# Side-chain changes in a nanobody designed against a Strongyloididae SAM domain-containing protein

Target, a SAM domain-containing protein from Strongyloididae: MSRPYKINFHRPMCFWNANEVEAWLKIKKPKLALRYSGIFINNYVTGRVLVDLTEADLAEIGVNNHEERQELLVEIKKGRLTSDLDEMMKLKDI

Starting nanobody binder, numbered sequentially along its chain: DVQLQESGGGLVQAGGSLRLSCAASGSDSFFFKMGWWRQAPGKEREFVARILGGPNTKLADSVKGRFTISIDSAENTLALQMNRLKPEDTAVYYCFAREGREYWGQGTQVTVSS

The predicted pose of the binder on its target:
Amino acid sequence: MSRPYKINFHRPMCFWNANEVEAWLKIKKPKLALRYSGIFINNYVTGRVLVDLTEADLAEIGVNNHEERQELLVEIKKGRLTSDLDEMMKLKDI
Amino acid sequence: DVQLQESGGGLVQAGGSLRLSCAASGSDSFFFKMGWWRQAPGKEREFVARILGGPNTKLADSVKGRFTISIDSAENTLALQMNRLKPEDTAVYYCFAREGREYWGQGTQVTVSS
């Protein structure tokens, strides 16, 4: 049995490839990943796309439940904030 | 940084066909959302078609059954196949793409004579 893919979170979210986005979703929201990771992959949701997804975008790719769209958007915002804070800390290290 | 370039426009008789293409410079992959809008003189820009991640397509009701949107994987370009063209299809056709920011091409003129 293969081990789950392990995400390296030292890179900002916006630079993740689609496989890293899928792995992130499986870690953060396993139930949503079971339902939606396939459509994320099929719609080329890379980190660059992920950080700017809107509720309308999620509906267009097939996330038809409002509460699930909000749950995903919250996780995306949290990941963006973590990435942004990490980058700010790096910029302070001149 | 990203620039979109349309091609394939021109003059065609009613009932004819044209194939529009859109290539992106400044990116080596296709965007999350790509598509086509058009604007006839004196009218607002209107939706024609868009594609998300391959098979997820949507067309305006006015062009369903006549137009097809696709990604040409061999040329890595967005395409709009336009068949059974009508004078009402006369417009400037704009390519758009989205991956965070929205990008628009300069447009290509399609003129359908009766």
């Amino acid at each position: 049995m293969s081990r789950p893919y392990k995400i390296n979170f030292h890179r900002p979210m916006c630079f993740w490839n689609a496989n890293e986005v899928e792995a992130w979703l499986k870690i953060k929201k396993p139930k949503l990943a079971l339902r939606y990771s396939g459509i994320f992959i099929n719609n080329y949701v890379t980190g660059r796309v992920l950080v700017d997804l809107t509720e309308a975008d999620l509906a267009e790719i097939g996330v038809n439940n409002h509460e699930e769209r909000q749950e995903l958007l919250v996780e995306i915002k949290k990941g963006r904030l973590t990435s942004d804070l990490d980058e700010m800390m790096k910029l302070k290290d001149i | 940084d990203v620039q979109l370039q349309e091609s394939g426009g021109g003059l065609v008789q009613a009932g004819g066909s044209l194939r529009l293409s859109c290539a992106a410079s400044g990116s080596d992959s296709f965007f999350f959302k790509m598509g086509w809008w058009r604007q006839a003189p004196g009218k607002e820009r209107e939706f024609v078609a868009r594609i998300l991640g391959g098979p997820n397509t949507k067309l305006a009701d006015s062009v369903k059954g006549r137009f097809t949107i696709s990604i040409d994987s061999a040329e890595n370009t967005l395409a709009l196949q336009m068949n059974r063209l009508k004078p009402e299809d006369t417009a400037v056709y704009y390519c758009f793409a989205r991956e965070g920011r929205e990008y628009w091409g300069q447009g290509t003129q399609v003129t359908v004579s009766s």

All structures and binding effects were computed rather than measured, and could be mistaken.

Step 1. Predicted binding with p.Glu99Asp, in the binder's CDR3, improved greatly. Glu99 had lain against target Arg48 and formed a salt bridge with it; Asp99 kept only the bridge. Binder Phe30 now met target Tyr44, and binder Phe32 met target Asn43, suggesting that the shorter acid let CDR1 settle closer. This design became the running best.

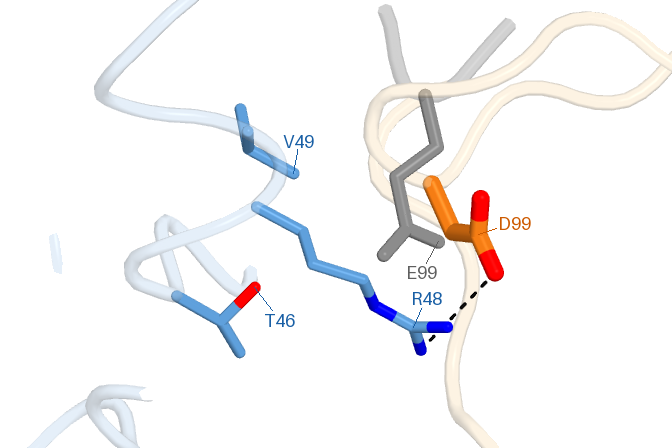
The change p.Glu99Asp near target Thr46, Arg48 and Val49, with old side chains gray, new ones orange and target residues blue in all close-ups. The close-ups each come from a single predicted structure, whose polar contacts are dashed; the text follows the consensus of the predictions, so the two can differ.

Step 2. As for p.Phe30Ser in CDR1 with p.Leu52Gly in CDR2, the binder ended up with much worse predicted binding. Phe30 had rested on target Tyr44, and Leu52 on target Glu60 and Ile61. The variant had no reliable placement and was dropped. Either loss of nonpolar surface could have been responsible.

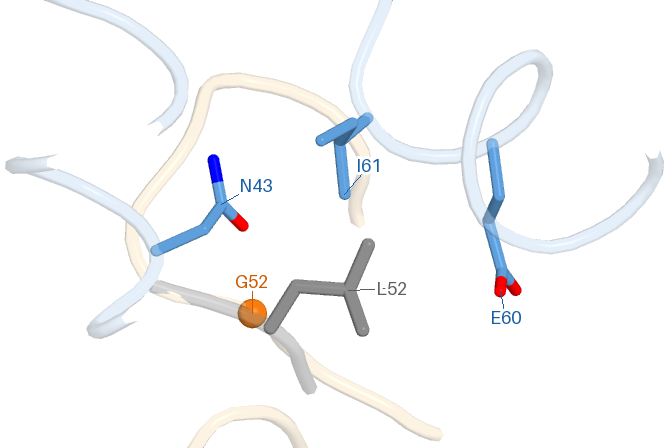
The change p.Leu52Gly near target Asn43, Glu60 and Ile61.

Step 3. When p.Phe32Asp and p.Leu52Tyr were introduced, predicted binding weakened sharply. Binder Phe32 had nestled among target Asn43, Val45, Val49, Leu53, Asp57 and Ile61. No dependable complex emerged, and the pair was discarded. An acid would plausibly suit this largely hydrophobic patch poorly, especially beside Asp57, although the bulkier Tyr52 might also have crowded target Glu60 and Ile61.

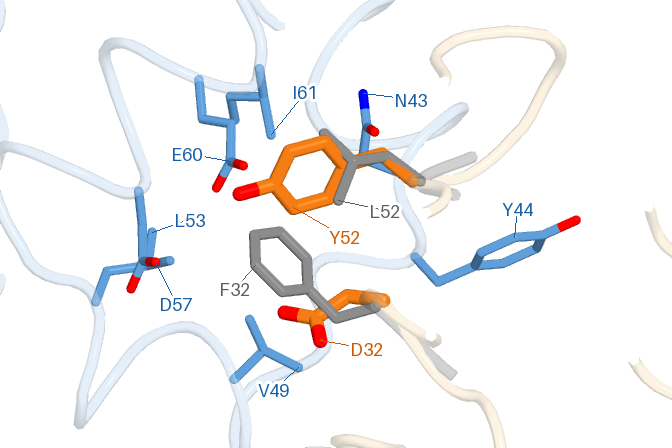
The changes p.Phe32Asp and p.Leu52Tyr, laid onto the earlier pose, near target Val49, Leu53, Asp57, Glu60 and Ile61.

Step 4. When p.Gly53Leu was applied to CDR2, predicted binding went down. Gly53 had only grazed target Asn42, Asn43 and Tyr44. Leu53 leaned on Tyr44, but binder Phe32 lost target Asn43, so the added side chain may have propped the binder away from the surface. The binder kept Gly53.

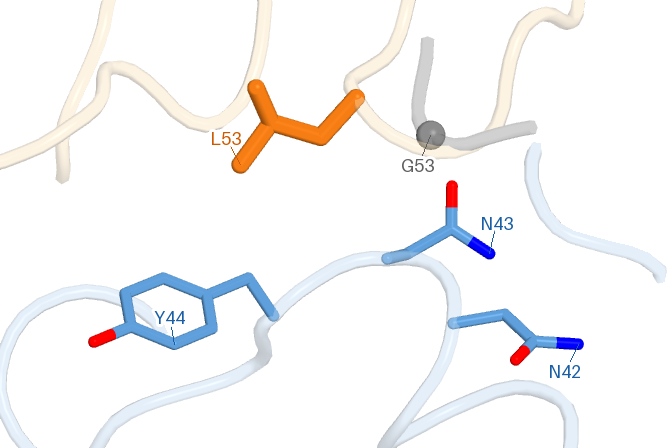
The change p.Gly53Leu near target Asn42, Asn43 and Tyr44.

Step 5. With p.Phe31Leu in CDR1 and p.Arg98Phe in CDR3, the modelled association seemed to deteriorate severely. Phe31 had merely brushed target Tyr44, whereas Arg98 had formed a salt bridge with target Asp57 and a hydrogen bond to the backbone of target Asp52. Phenylalanine could supply neither bond, a possible reason why the variant could not be placed reliably. Neither change was kept.

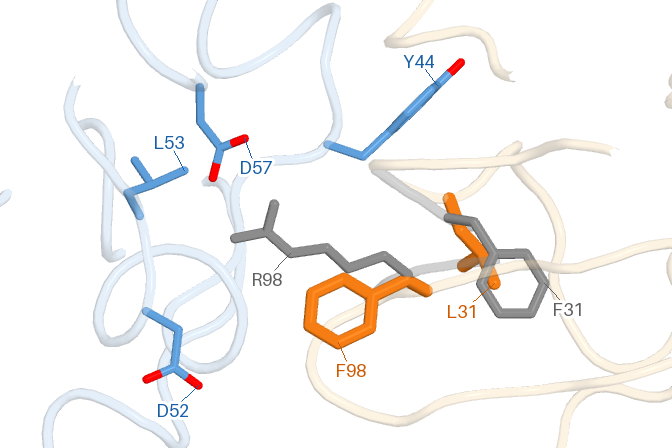
The changes p.Phe31Leu and p.Arg98Phe near target Tyr44, Asp52, Leu53 and Asp57.

Step 6. If p.Gly31 replaced the binder's phenylalanine on its own (p.Phe31Gly), the prediction was that binding would be badly compromised. No trustworthy pose was found, and the faint contact of Phe31 with target Tyr44 did not explain so large an effect. The ring may instead have supported the shape of CDR1, which glycine would loosen. Phe31 stayed.

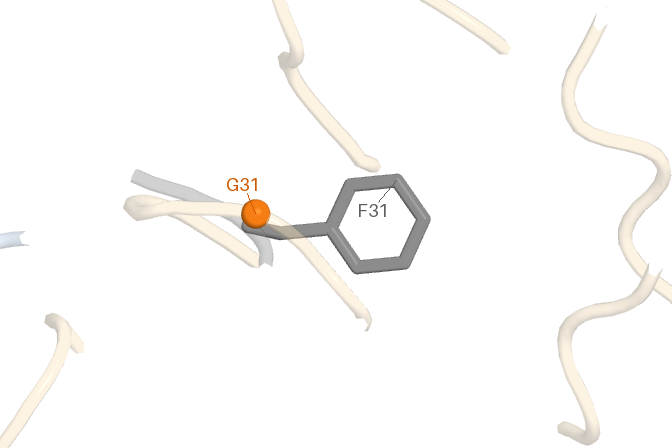
The change p.Phe31Gly, laid onto the earlier pose, with no target residue close enough to draw.

Step 7. Predicted binding with p.Lys33Leu in CDR1 and p.Asp99Glu in CDR3 worsened greatly. Lys33 had formed a salt bridge with target Glu60, and Asp99 with target Arg48. The variant, which had no credible pose, was rejected. It both removed a complementary charge and reversed step 1, so the cost of losing the lysine was not isolated.

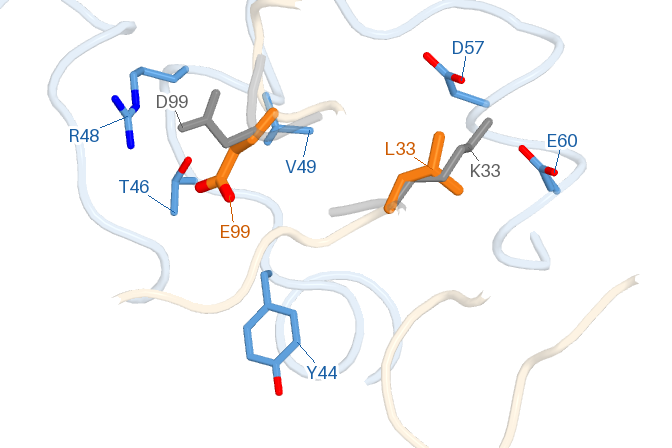
The changes p.Lys33Leu and p.Asp99Glu, laid onto the earlier pose, near target Arg48, Asp57 and Glu60.

Step 8. As for p.Gly100Ile in CDR3, the binder ended up binding far worse in the prediction. Gly100 had skimmed target Arg48, Val49 and Asp52, and the variant's position on the target was uncertain. A branched side chain probably lacked room there, or disfavored a backbone turn that glycine allowed. Gly100 was retained.

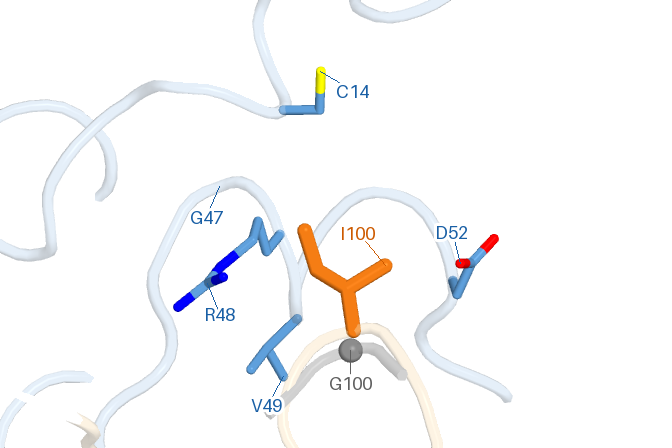
The change p.Gly100Ile, laid onto the earlier pose, near target Arg48, Val49 and Asp52.

Step 9. When p.Arg98Trp and p.Asp99Gly were introduced, predicted binding weakened severely. These neighboring CDR3 residues had paired with opposite charges on the target, Arg98 with Asp57 and Asp99 with Arg48. Neither replacement could form a salt bridge, which may explain why no convincing complex resulted. The running best was unchanged.

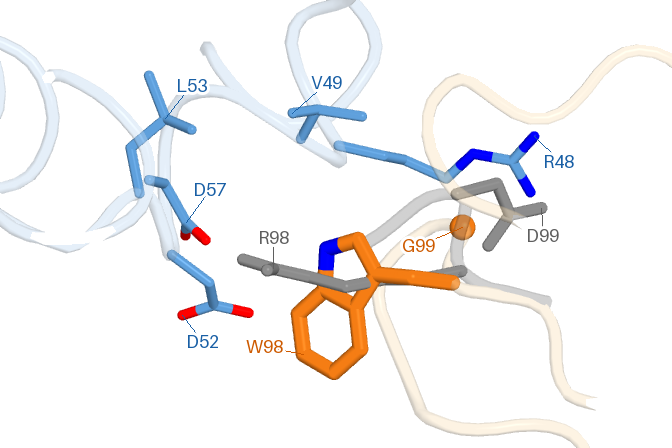
The changes p.Arg98Trp and p.Asp99Gly, laid onto the earlier pose, near target Arg48, Asp52 and Asp57.

Step 10. When p.Phe30Pro and p.Phe31Trp were applied to CDR1, predicted binding went up. Pro30 rested on target Tyr44 as Phe30 had, and Trp31 remained at its fringe. Binder Arg98 lost its hydrogen bond to the backbone of target Asp52, so the contacts did not explain the gain. Proline's rigidity or the larger ring might have steadied the loop. Both changes entered the running best, in which binder Asp99 lay against target Arg48 without the salt bridge.

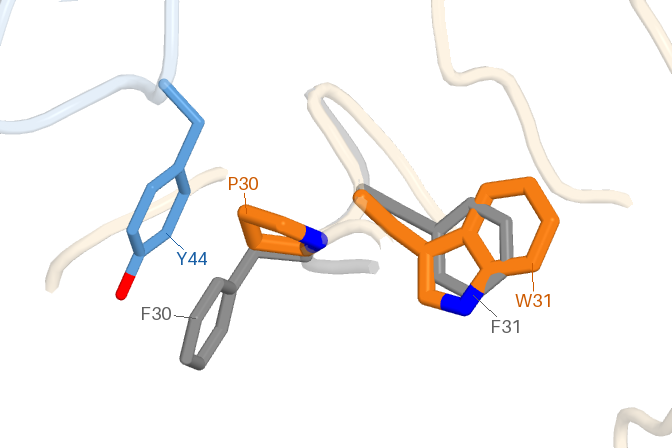
The changes p.Phe30Pro and p.Phe31Trp near target Tyr44.

Step 11. With p.Pro30Gly and p.Asp99Ser, the modelled association seemed to deteriorate markedly. Gly30 left target Tyr44 and only grazed target Arg48, while Ser99 made just glancing contact with target Arg48 and Asp52. Binder Asn56 gained a hydrogen bond to target Asn43, but binder Phe32 lost target Asn43 and Val45. The smaller residues apparently let the binder shift, and neither was kept.

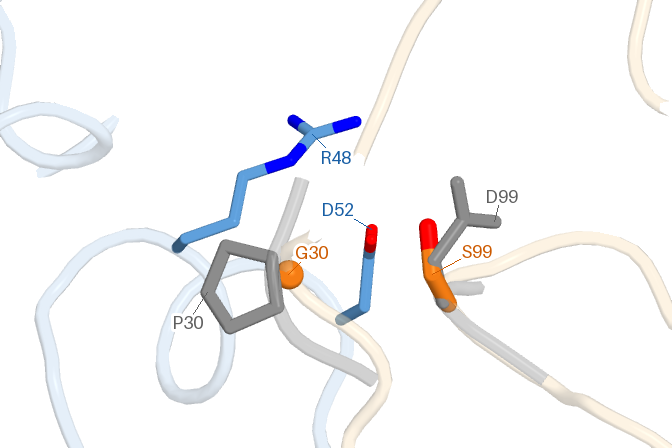
The changes p.Pro30Gly and p.Asp99Ser, with the old binder laid onto the new pose, near target Arg48 and Asp52.

Step 12. If p.Phe32His and p.Arg98Lys were made, binding was expected to be heavily compromised. His32 hydrogen-bonded to the backbone of target Asn43, but of the broad patch that Phe32 had covered, it lay against only Val49. Lys98 kept the positive charge yet lost the bridge to target Asp57. The patch seemed to prefer a less polar ring, and Asp57 the reach of arginine, though the effects were not separated. Both changes were dropped.

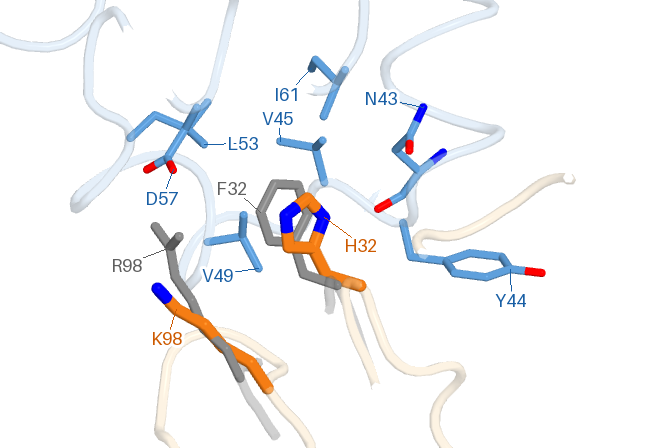
The changes p.Phe32His and p.Arg98Lys near target Asn43, Val49, Leu53, Asp57 and Ile61.

Step 13. Predicted binding with p.Pro30Phe and p.Asp99Glu, both starting residues, worsened greatly. Phe30 still met target Tyr44. Glu99 added a salt bridge to target Arg48 and a backbone-to-backbone hydrogen bond with target Val49, and binder Arg98 regained the backbone of target Asp52. However, binder Phe32 lost target Asn43, a contact also absent from the starting design. The seating of Phe32 may have mattered more than the extra polar bonds. The running best stood.

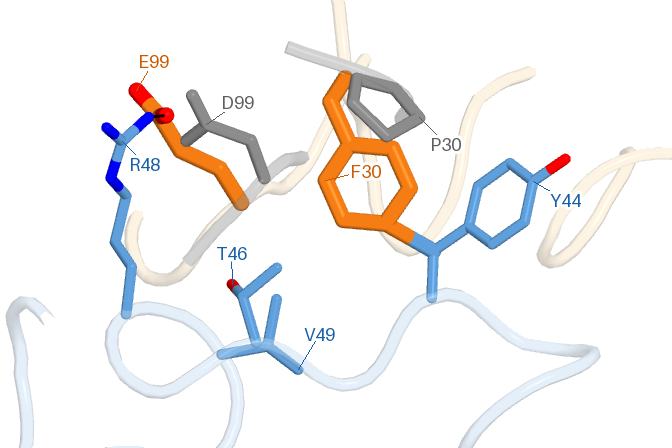
The changes p.Pro30Phe and p.Asp99Glu near target Tyr44, Arg48 and Val49.

Step 14. As for p.Pro30Asp in CDR1 with p.Arg101Gln in CDR3, the binder ended up with about the same predicted binding. Asp30 lay against target Tyr44 as proline had, neither residue at 101 held a lasting contact, and binder Arg98 recovered its bond to the backbone of target Asp52. Position 30 therefore seemed not to require a ring. The pair was not carried forward.

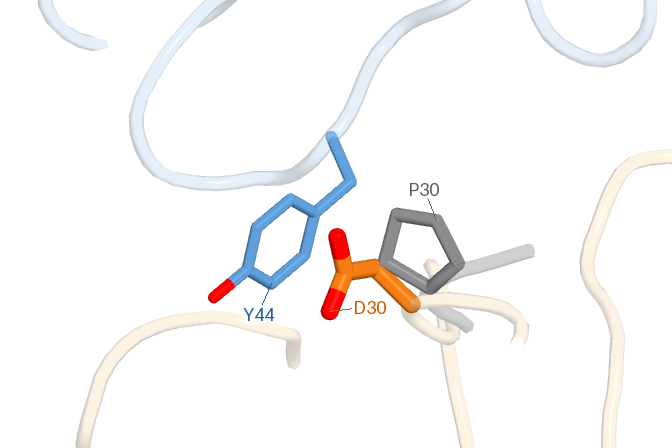
The change p.Pro30Asp near target Tyr44.

Step 15. When p.Pro30Phe and p.Asp99Arg were introduced, predicted binding weakened sharply. Arg99 brought a positive charge close to target Arg48, and Phe30 hardly reached target Tyr44. Binder Pro55 now met Tyr44 and binder Asn56 hydrogen-bonded to target Asn43, while binder Phe32 lost target Asn43 and Val45. Repulsion may have contributed, although a similar shift occurred with neutral serine in step 11. The variant was set aside.

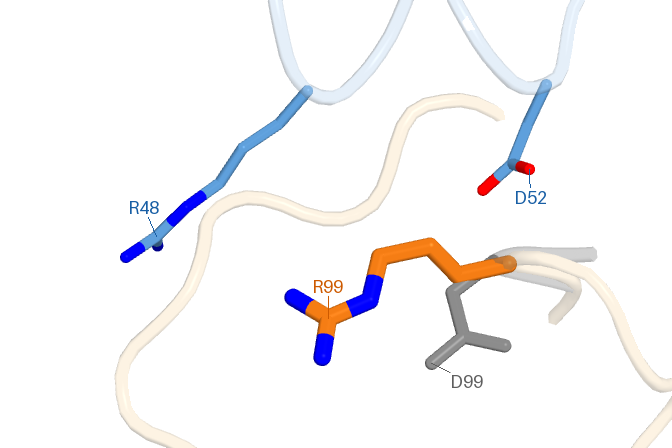
The change p.Asp99Arg, with the old binder laid onto the new pose, near target Arg48 and Asp52.

Step 16. When p.Arg98Tyr and p.Gly100Asn were applied to CDR3, predicted binding went down steeply. Tyrosine could not replace the salt bridge from Arg98 to target Asp57, and asparagine added bulk where Gly100 had passed close to target Arg48, Val49 and Asp52. Either could account for the lack of a reliable pose, and neither was adopted.

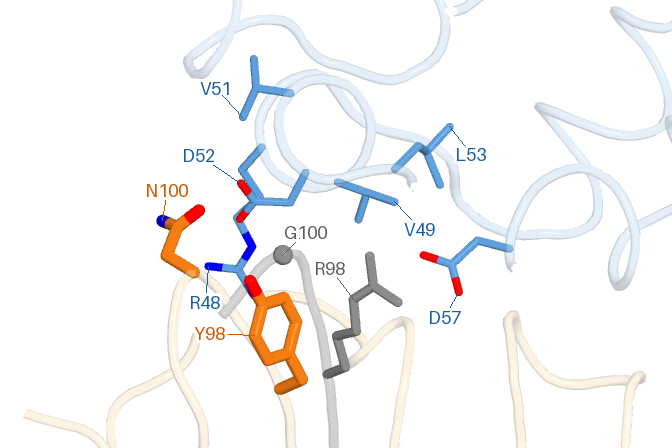
The changes p.Arg98Tyr and p.Gly100Asn near target Arg48, Val49, Asp52 and Asp57.

Step 17. With p.Gly53Leu and p.Gly100Met, the modelled association seemed to deteriorate severely. The binder's glycines had lightly touched the target, Gly53 at Asn42 to Tyr44 and Gly100 at Arg48, Val49 and Asp52. The variant could not be positioned with any certainty, consistent with the shortage of space inferred in steps 4 and 8. Both glycines stayed.

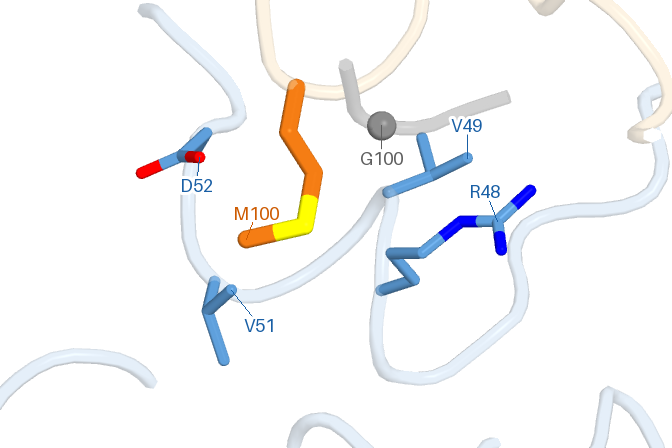
The change p.Gly100Met near target Arg48, Val49, Val51 and Asp52.

Step 18. If p.Pro55Gly in CDR2 and p.Glu102Gln in CDR3 were made, binding was expected to be greatly improved. Neither position held a persistent target contact before or after, so direct contacts did not explain the result. Glycine may have relaxed CDR2, where Gly54 hydrogen-bonded through its backbone to target Asn42 and Asn43 in this design. Alternatively, removing a negative charge may have suited the target's acidic patch. Both changes joined the running best.

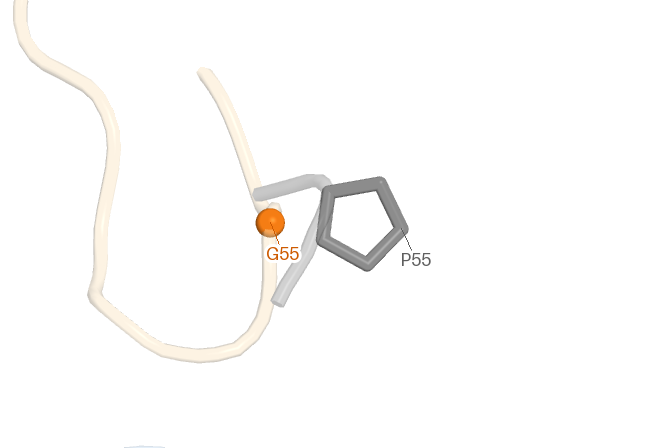
The change p.Pro55Gly, with no target residue close enough to draw.

Step 19. Predicted binding with p.Gly53Ile and p.Arg101Glu worsened greatly. Glu101 removed a like-charge approach to target Arg48 and only brushed target Asp52. Binder Asp99 gained packing and a salt bridge with Arg48, and binder Arg98 bonded to the backbone of Asp52. However, as Ile53 pressed on target Asn43 and Tyr44, binder Phe32 lost target Asn43 and Val45, and binder Gly54 lost its backbone bond with target Asn42. Bulk at 53 again seemed to displace its neighbors, though it was not tested alone here. The pair was rejected.

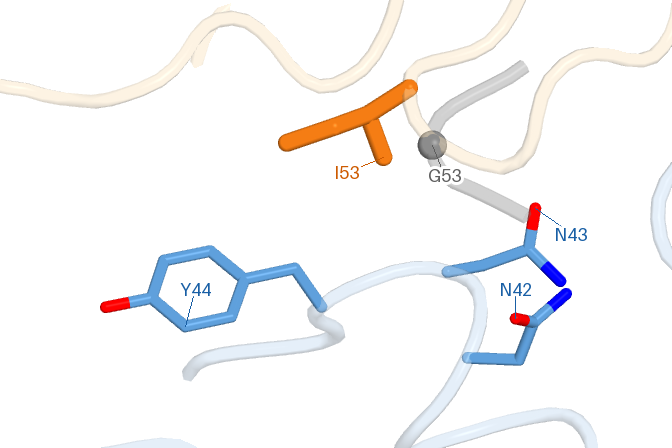
The change p.Gly53Ile near target Asn42, Asn43 and Tyr44.

The best design overall came from step 18 and carried p.Phe30Pro, p.Phe31Trp, p.Pro55Gly, p.Glu99Asp and p.Glu102Gln. Its interface was modelled with confidence, and its predicted binding far exceeded that of the starting design.

Final binder: DVQLQESGGGLVQAGGSLRLSCAASGSDSPWFKMGWWRQAPGKEREFVARILGGGNTKLADSVKGRFTISIDSAENTLALQMNRLKPEDTAVYYCFARDGRQYWGQGTQVTVSS

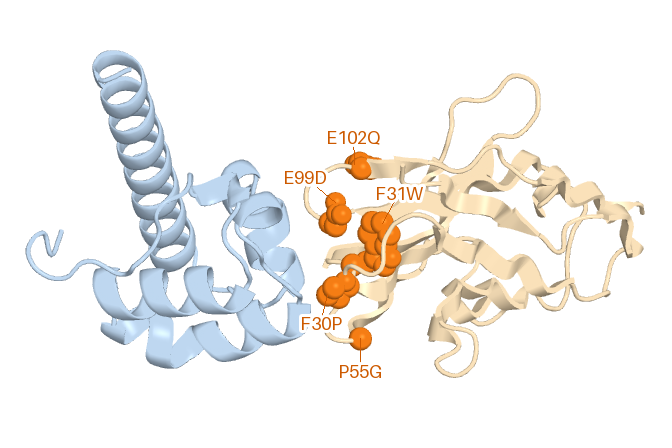
The whole final complex, with the target pale blue, the binder pale orange and side chains that differ from the start as orange spheres.

The predictions favored a nonpolar aromatic ring, binder Phe32, seated among target Asn43, Val45, Val49, Leu53, Asp57 and Ile61. Binder Leu52 covered target Glu60 and Ile61, and Pro30 met target Tyr44. Positive side chains matched the acids on the target's helical surface: Arg98 paired with Asp57, Lys33 with Asp57 and Glu60, and Arg50, which was never varied, with Glu60. Binder Gly54 supplied backbone hydrogen bonds to target Asn42 and Asn43.

Around this core, the predictions favored glycine at binder positions 53 and 100, a large aromatic residue at 31, and Gly55 together with Gln102. They also preferred the short aspartate at 99, although it held no steady contact in the final model. They disfavored bulk at 53 or 100, glycine at 31, and every variant that replaced Phe32, Lys33, Leu52 or Arg98, though those four were only changed in pairs. New polar bonds did not rescue predicted binding in any variant where binder Phe32 slipped from target Asn43.